Side-chain requirements for a minibinder to a Bacillus globin

The site on this Bacillus globin posed a mixed chemical problem: a binder had to cover nonpolar helical surfaces and an N-terminal loop while accommodating the charged and polar groups among them. All structures and binding changes described here were computational predictions, not experimental observations.

Target sequence: MNVTINITSSKEEQQKVAVPIEVYQAFERLKRSWSSLMPKEELNFLFLNIQLIGDFGDALTLKRFSRDNPTQYAAALAHGWKPQEDVQLAANVKNFLKQWLEDHGASDDPEAQREFANKVTLYMMGHFAKQK

Starting 78-residue binder: KKASKKKKPKVIPRAFDNVIENLARPTGLDRSFKRRVRREIREIMEAADKDDDDDDDTVITKFVKVMIEFFKAFFSDD

Folding the sequences together gives this model.
Amino acid sequence: MNVTINITSSKEEQQKVAVPIEVYQAFERLKRSWSSLMPKEELNFLFLNIQLIGDFGDALTLKRFSRDNPTQYAAALAHGWKPQEDVQLAANVKNFLKQWLEDHGASDDPEAQREFANKVTLYMMGHFAKQK
Amino acid sequence: KKASKKKKPKVIPRAFDNVIENLARPTGLDRSFKRRVRREIREIMEAADKDDDDDDDTVITKFVKVMIEFFKAFFSDD
Repeated sequence: MNVTINITSSKEEQQKVAVPIEVYQAFERLKRSWSSLMPKEELNFLFLNIQLIGDFGDALTLKRFSRDNPTQYAAALAHGWKPQEDVQLAANVKNFLKQWLEDHGASDDPEAQREFANKVTLYMMGHFAKQK
Repeated sequence: KKASKKKKPKVIPRAFDNVIENLARPTGLDRSFKRRVRREIREIMEAADKDDDDDDDTVITKFVKVMIEFFKAFFSDD
């Protein structure tokens, strides 16, 4: 299995707008579908005018989101989108690690190391399995 | 106090290496993938050592970002 990891920390990633996972997935599926049919300028026009699109599938998800969160929607179009559940995941894993360091100090205890690894692995596996 | 300024960095990368091994065993991740992740972890630690002003919160955040990107890449390829 060959897996490509892109670990680029940049201002663009920080500027991305956190949106609920269902909104993120609607953006990604529509972007993929529409980008195969039209150039980027027309894709941007459709997202800007999402309220004019019919109430179907992912378009309905974005219509509801943009109605309820117009500023957040506009910011997402300008800067990109990311799943807010991933932001919460990062905060939770960070808190797990900080608590583990408090409880065990700088100890290289094999059992403490195994406990941390098991907890984080299960938590992250569960998180990404739900997103499928 | 529980911790010294320099001891946490070695424990943190070892903890995340154990997470990678937990995932790799059931999925059969290849050696090049594991090597890339370990290189990113090492680069974070080397940067933190050169800049003694980096606090533990900044180092932890970088490691968590690596781990999240690792899991995202793993699940997106399935």

Each mutant was made from the baseline, the best design up to that point, and its mutations were carried forward only where stated. Mutated residues always belong to the binder, and their contact partners to the target.

1. Mutations p.Ile68Val and p.Phe71Trp altered helix 4, where Ile68 lay against target Leu89, Ala90 and Met124, and Phe71 against Met124, Met125 and Phe128. The predicted effect was negative. No reliable complex emerged; shrinking one side chain while enlarging its neighbor may have spoiled their fit.

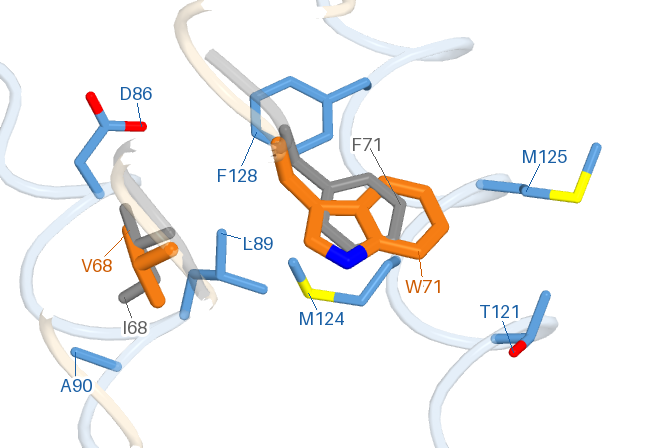
Mutations p.Ile68Val and p.Phe71Trp (old side chains gray, new orange) with target Leu89, Met124 and Phe128 (blue). Only one of the repeated predictions is pictured each time, with dashes for its possible hydrogen bonds; the discussion ignores those that don't recur across predictions.

2. In p.Lys2His and p.Val11Ile, the helix 1 lysine had grazed target Asp103, and the helix 2 valine had touched Trp100 and Ala106. The pair was predicted to be neutral. His2 made no stable contact, and Ile11 kept both partners, its extra carbon apparently adding little.

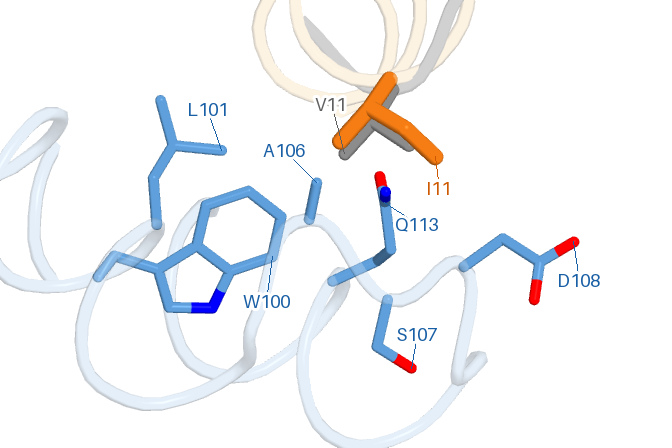
Mutation p.Val11Ile with target Trp100 and Ala106.

3. This mutant combined p.Asn18Gln, p.Glu40Lys and p.Phe71Leu. Asn18 (helix 2) had hydrogen-bonded to target Gln113, Glu40 (helix 3) lacked a steady partner, and Phe71 covered Met124, Met125 and Phe128. It scored far below the baseline. Its placement was uncertain, but lost aromatic packing plausibly contributed.

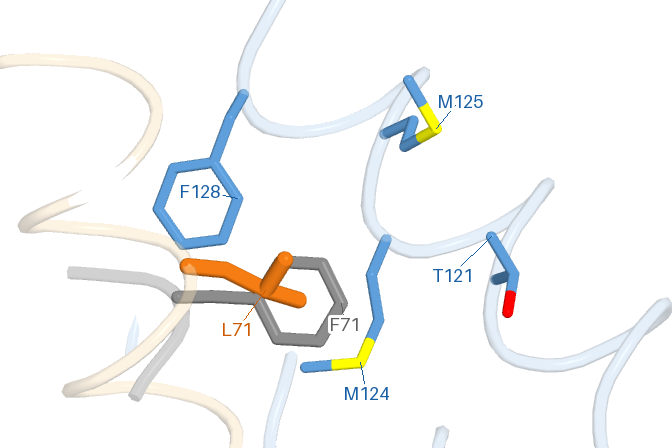
Mutation p.Phe71Leu with target Met124, Met125 and Phe128.

4. Mutations p.Asn18Gln, p.Met67Trp and p.Glu69Gln replaced the partner of target Gln113 and two helix 4 residues that respectively contacted Met124 and brushed Ile5. Predicted binding was weaker. No dependable arrangement was found, so crowding by the rigid tryptophan remained a conjecture.

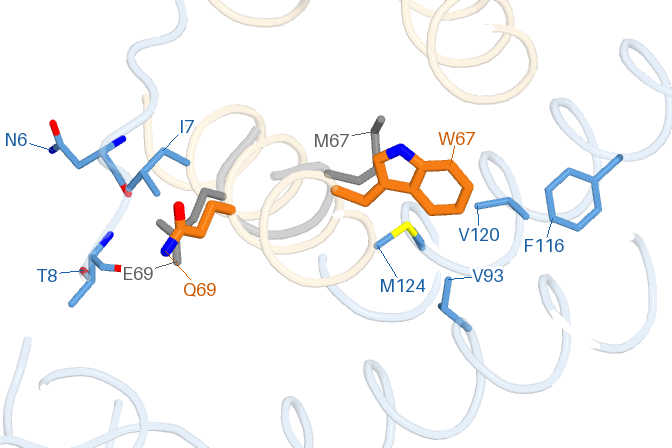
Mutations p.Met67Trp and p.Glu69Gln with target Ile7 and Met124.

5. Before p.Arg14Tyr, p.Asn18Lys and p.Val64Ala, Arg14 (helix 2) formed a salt bridge with target Asp108, Asn18 bonded to Gln113, and Val64 (helix 4) nestled among Ala90, Val93 and Lys94. The set was predicted to be deleterious. The binder could not be placed reliably, perhaps because both an ion pair and nonpolar bulk were removed.

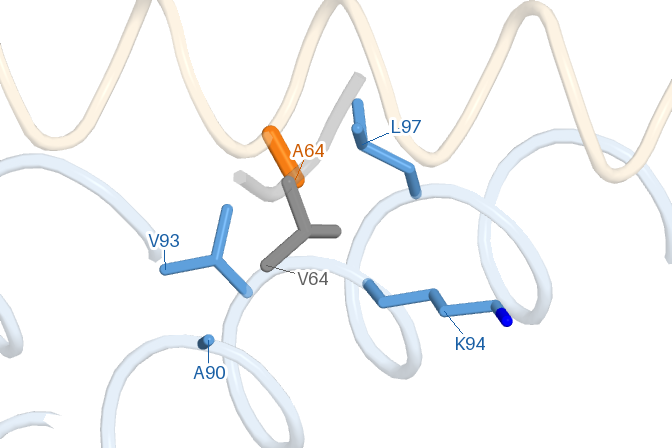
Mutation p.Val64Ala with target Ala90, Val93 and Lys94.

6. Two alanines changed in p.Ala15Ile and p.Ala73Gly. Ala15 (helix 2) had touched target Trp100 and Phe116, its backbone bonding to Gln113; Ala73 (helix 4) had skimmed Val3. The predicted effect was positive, and both mutations were kept. Ile15 contacted target Trp100, Gln113, Phe116 and Ala117, while Gly73 stayed marginal. Fuller hydrophobic packing probably outweighed hydrogen bonds lost by binder Asn18 and Asn22, although neither mutation was tested alone.

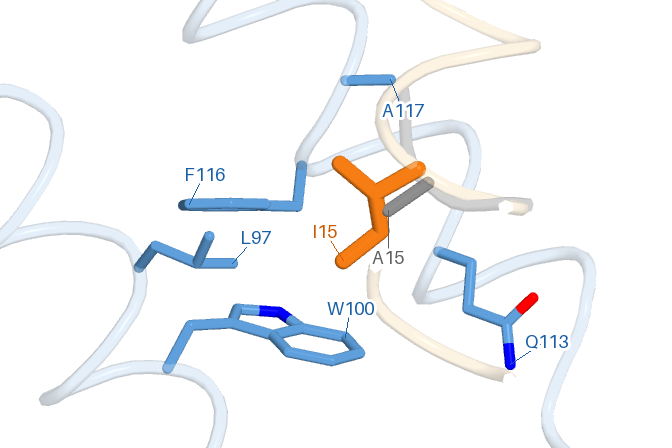
Mutation p.Ala15Ile with target Trp100, Phe116 and Ala117.

7. Mutations p.Asn22Ser and p.Phe33Ile replaced a helix 2 amide bonded to target Asn118 and Thr121 and a helix 3 ring resting on Ile5. Predicted binding was essentially unchanged. Ser22 still bonded to Asn118, and Ile33 touched Val3 and Ile5, suggesting that smaller residues of similar polarity sufficed.

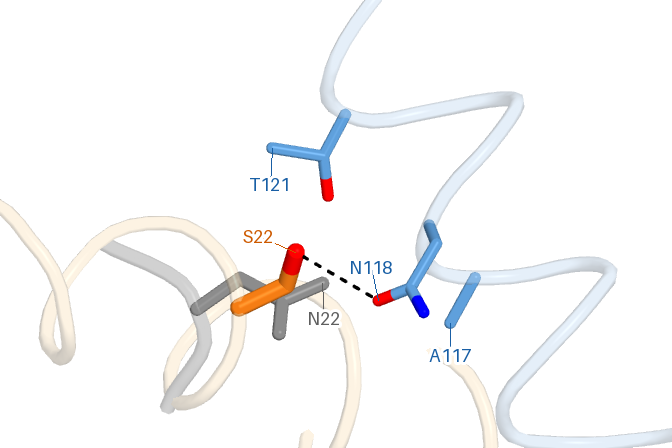
Mutation p.Asn22Ser with target Asn118 and Thr121.

8. In p.Glu40Pro and p.Ile60Met, the glutamate had by then lain against target Ile7, and the helix 4 isoleucine against Lys94 and Leu97. The mutant scored about level with the baseline. Pro40 retained Ile7, and flexible Met60 reached Leu97, Lys98 and Leu101, apparently an even exchange of packing.

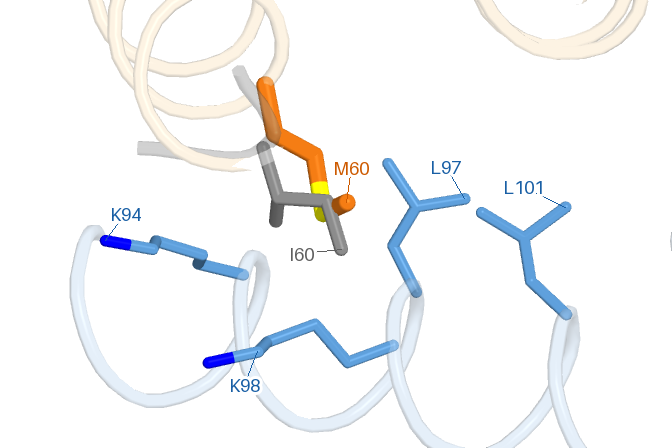
Mutation p.Ile60Met with target Leu97, Lys98 and Leu101.

9. Helix 2 received p.Val11Ile, p.Arg14Glu and p.Leu23Gln. Val11 had contacted target Trp100, Leu101 and Gln113, Arg14 had paired with Asp108, and Leu23 had covered Thr121 and Met125. The predicted effect was strongly negative. Ile11 kept its nonpolar partners, but Glu14 and Gln23 scarcely reached the target. Charge reversal near Asp108 and lost hydrophobic cover were the likely causes.

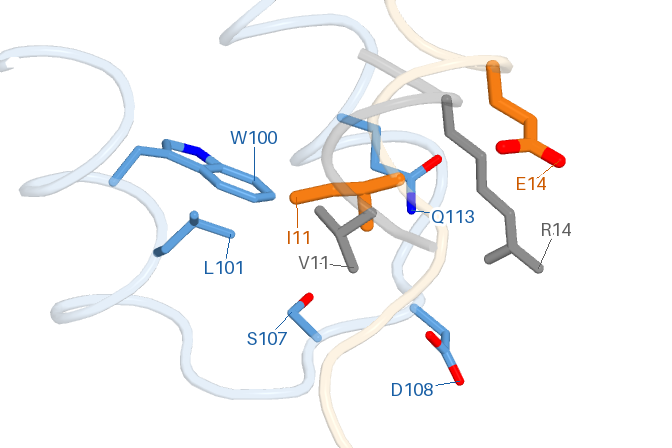
Mutations p.Val11Ile and p.Arg14Glu with target Trp100 and Asp108.

10. Mutations p.Phe33Leu and p.Phe71Trp replaced one ring on target Ile5 and another on Thr121, Met124, Met125 and Phe128. Predicted binding was much weaker. Leu33 only grazed Ile5. Trp71 kept most partners, but binder Leu23, Met67 and Phe75 lost contacts with the target methionines, as though the larger indole held them away.

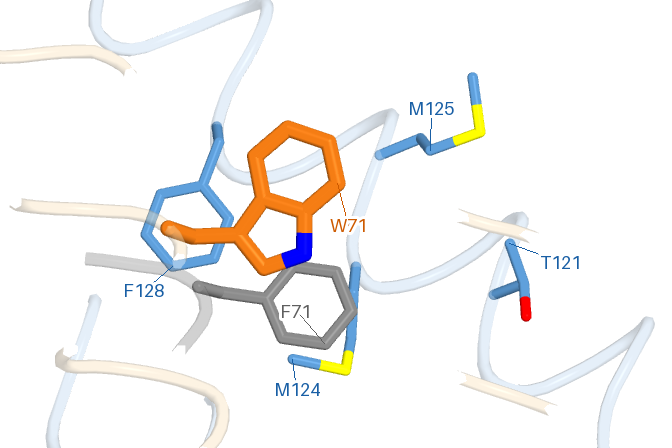
Mutation p.Phe71Trp with target Met124, Met125 and Phe128.

11. Mutations p.Asp55Pro, p.Ile60Met and p.Ile68Val affected, respectively, a loop residue without stable contacts, a partner of target Lys94 and Leu97, and a partner of Leu89 and Ala90. They were predicted to be highly deleterious, and gave no trustworthy complex. Since Met60 had been tolerated earlier, suspicion fell on the shorter Val68 or a proline-stiffened loop.

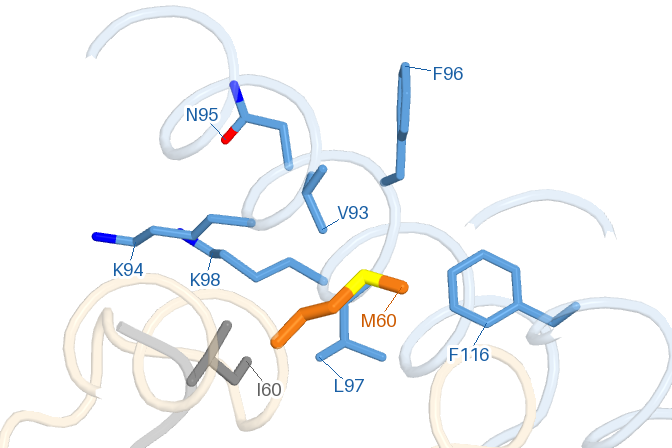
Mutation p.Ile60Met, overlaid on the baseline complex, with target Lys94 and Leu97.

12. With p.Phe33Lys and p.Phe71Lys, lysines replaced the rings facing target Ile5 and the patch around Met124. The mutant scored far below the baseline. The binder shifted, Lys33 disengaged, and Lys71, still touching Phe128, formed a salt bridge with Asp86 and a hydrogen bond to Gln131. These polar contacts apparently could not replace burial of the target methionines.

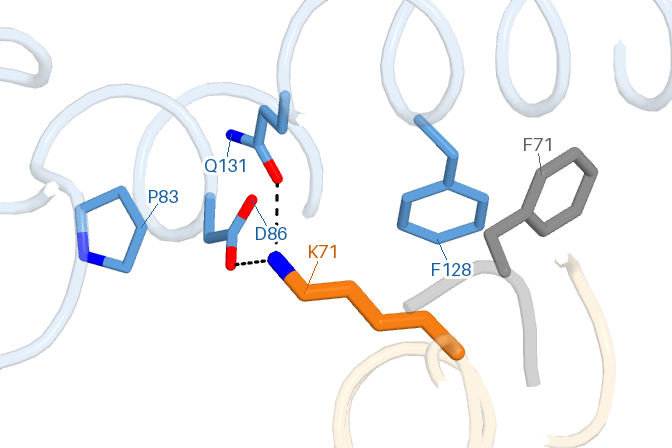
Mutation p.Phe71Lys, with the old binder superimposed, beside target Asp86, Phe128 and Gln131.

13. Before p.Asn18Tyr, p.Asn22Leu and p.Leu29Trp, Asn18 touched target Ala117, Asn22 bonded to Asn118 and Thr121, and loop residue Leu29 met Met1 and Val3. The combination was predicted to be neutral. Tyr18 lay along Gln113, Arg114 and Ala117, Leu22 against Ala117 and Asn118, and Trp29 against Met1. Added packing may have offset the lost hydrogen bonds.

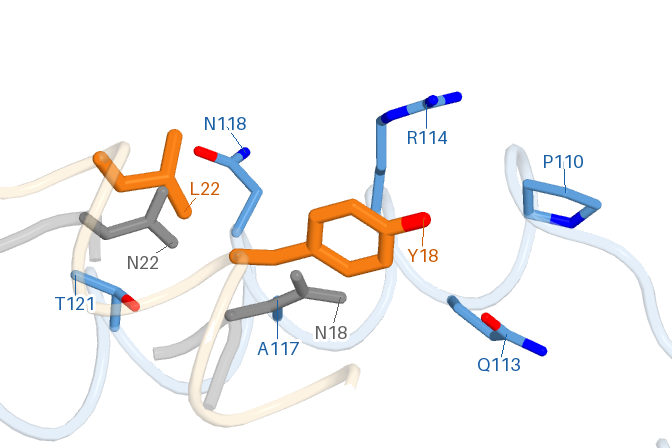
Mutations p.Asn22Leu and p.Asn18Tyr with target Arg114, Ala117 and Asn118.

14. Mutations p.Phe33Trp, p.Arg36Ala and p.Phe71Leu replaced the ring on target Ile5, a helix 3 arginine brushing Val3, and the ring spanning Thr121, Met124, Met125 and Phe128. The predicted effect was negative. Trp33 and Ala36 had no lasting partners, and Leu71 kept only Met124 and Phe128, suggesting that leucine covered too little of the patch.

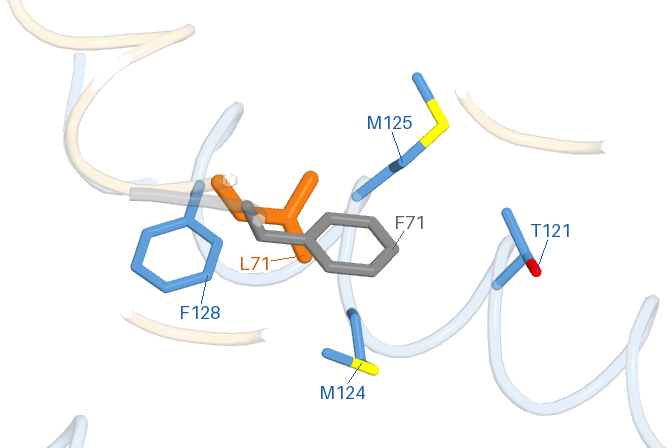
Mutation p.Phe71Leu with target Thr121, Met124, Met125 and Phe128.

15. Helix 4 received p.Lys62Arg, p.Lys72Arg and p.Phe75Tyr. Lys62 had no steady partner, Lys72 paired with target Asp86 and touched Phe128, and Phe75 covered Met125, Phe128 and Ala129. Predicted binding was stronger, and this mutant became the baseline. Arg62 remained free and Tyr75 kept only Phe128, whereas Arg72 retained the lysine's partners and added Tyr24 and a hydrogen bond to Gln131. Its broad guanidinium group may have helped, as may new contacts from binder Lys65 to target Thr8 and Glu13.

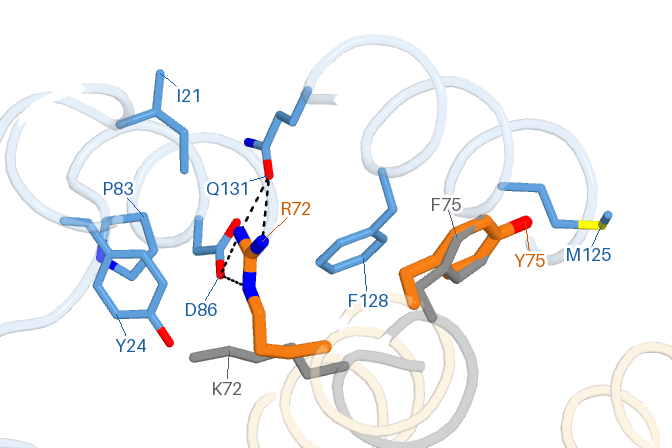
Mutations p.Lys72Arg and p.Phe75Tyr with target Tyr24, Asp86, Phe128 and Gln131.

16. Mutations p.Leu23Gln, p.Val64Asn and p.Asp77Asn introduced amides. Leu23 had touched target Met125; Val64 had met Ala90, Val93 and Lys94; and loop residue Asp77 had contacted Val3 and bonded to the Thr4 backbone. The predicted effect was strongly negative. The binding geometry was unresolved, but burying amides against nonpolar surfaces was a plausible cost.

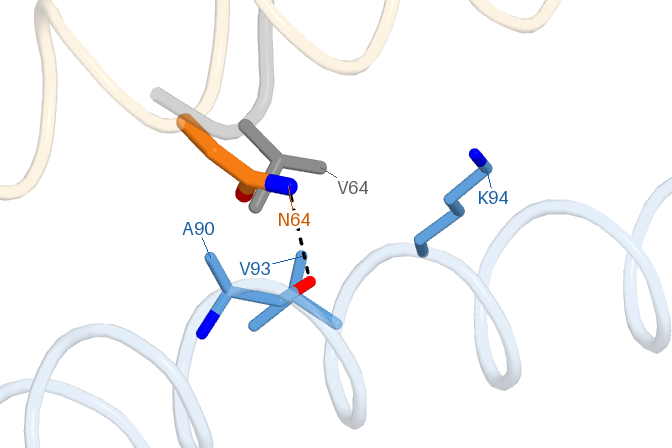
Mutation p.Val64Asn with target Ala90, Val93 and Lys94.

17. Before p.Arg36His, p.Ile68Asn and p.Phe71Glu, Arg36 grazed target Ile5, Ile68 contacted Asp86, Leu89 and Ala90, and Phe71 covered Met124, Met125 and Phe128. Predicted binding became far weaker. No convincing complex formed, probably because an amide and a carboxylate would shed water with little compensation on this largely hydrophobic surface.

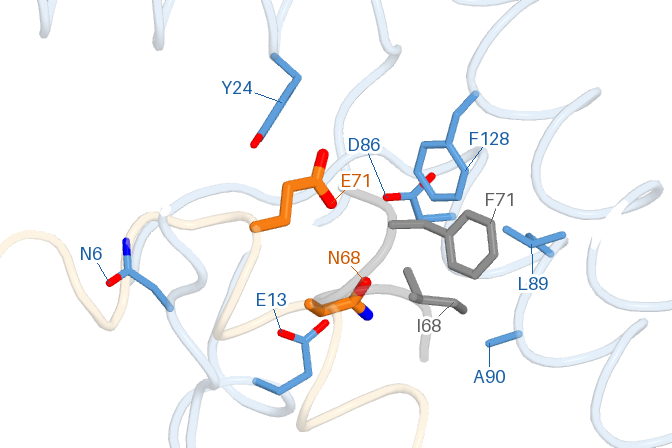
Mutations p.Ile68Asn and p.Phe71Glu, overlaid on the baseline complex, with target Leu89 and Phe128.

18. Mutations p.Val64Trp, p.Val66Ile and p.Glu69Leu lay in helix 4. Val64 had faced target Ala90, Val93 and Lys94, Val66 had touched Ile7, and Glu69 had contacted Ile7 and bonded to the Thr8 backbone near Glu13. The set was predicted to be highly deleterious. Trp64 left Ala90 and reached Val120 and Met124, Ile66 kept Ile7, and Leu69 touched only Glu13. Crowding by the indole or loss of the hydrogen bond could have been responsible.

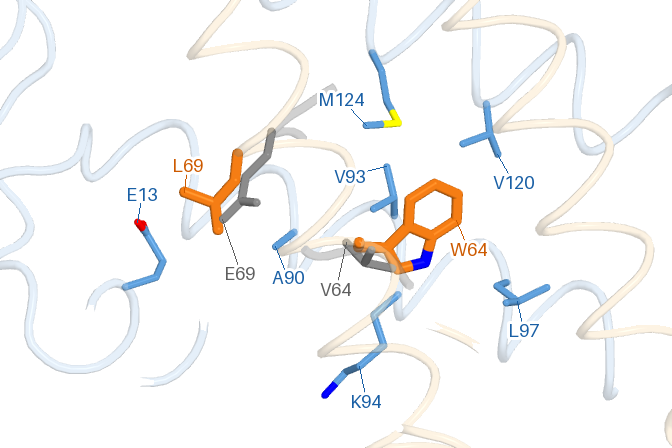
Mutations p.Val64Trp and p.Glu69Leu with target Glu13, Val93, Val120 and Met124.

19. Mutations p.Lys1Ser, p.Asp30Pro and p.Glu69Asp changed two loop residues without stable contacts and the glutamate bonded to the target Thr8 backbone. The mutant scored above the baseline and replaced it. Ser1 and Pro30 stayed unengaged, while the shorter Asp69 kept the bond and remained near like-charged target Glu13. Binder Arg36 and Phe74 gained contact with target Ile5, and Phe70 with Ile7. The target loop may have fitted more snugly, but the mutated residues' own contacts did not explain the gain.

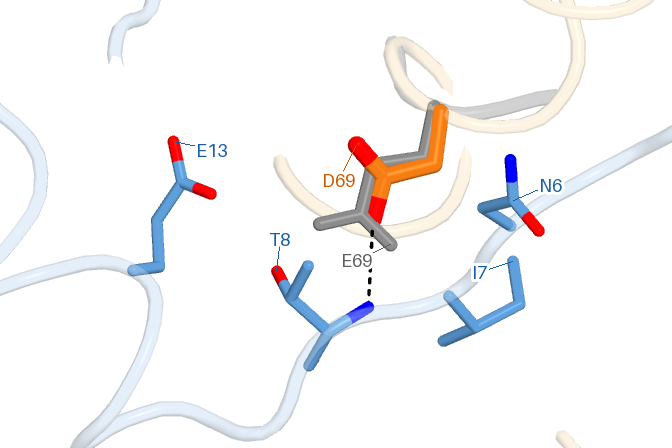
Mutation p.Glu69Asp with target Ile7, Thr8 and Glu13.

Mutant 19 was the best design overall, with predicted binding far stronger than at the start and a confidently modelled interface. It carried p.Lys1Ser, p.Ala15Ile, p.Asp30Pro, p.Lys62Arg, p.Glu69Asp, p.Lys72Arg, p.Ala73Gly and p.Phe75Tyr.

Final sequence: SKASKKKKPKVIPRIFDNVIENLARPTGLPRSFKRRVRREIREIMEAADKDDDDDDDTVITRFVKVMIDFFRGFYSDD

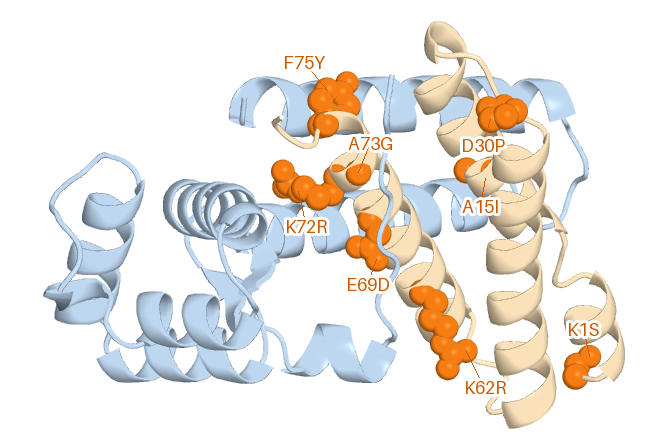
The final complex, with the target pale blue, the binder pale orange and side chains differing from the start as orange spheres.

Although the grouped mutations left individual roles inferred, the predictions favored a closely fitted hydrophobic face on binder helices 2 and 4. This placed Ile15 against target Trp100 and Phe116, compact Val64 against Ala90 and Val93, Ile68 against Leu89, and Phe71 across Met124, Met125 and Phe128. Around it, they favored binder Arg14 and Arg72 opposite target Asp108 and Asp86, and Asp69 bonding to the target Thr8 backbone. Binder positions 11, 22 and 60 tolerated the alternatives tried. The predictions disfavored every combination that replaced binder Arg14 or Phe71, resized Val64, shortened Ile68, or put a polar side chain at position 23, 64, 68 or 71.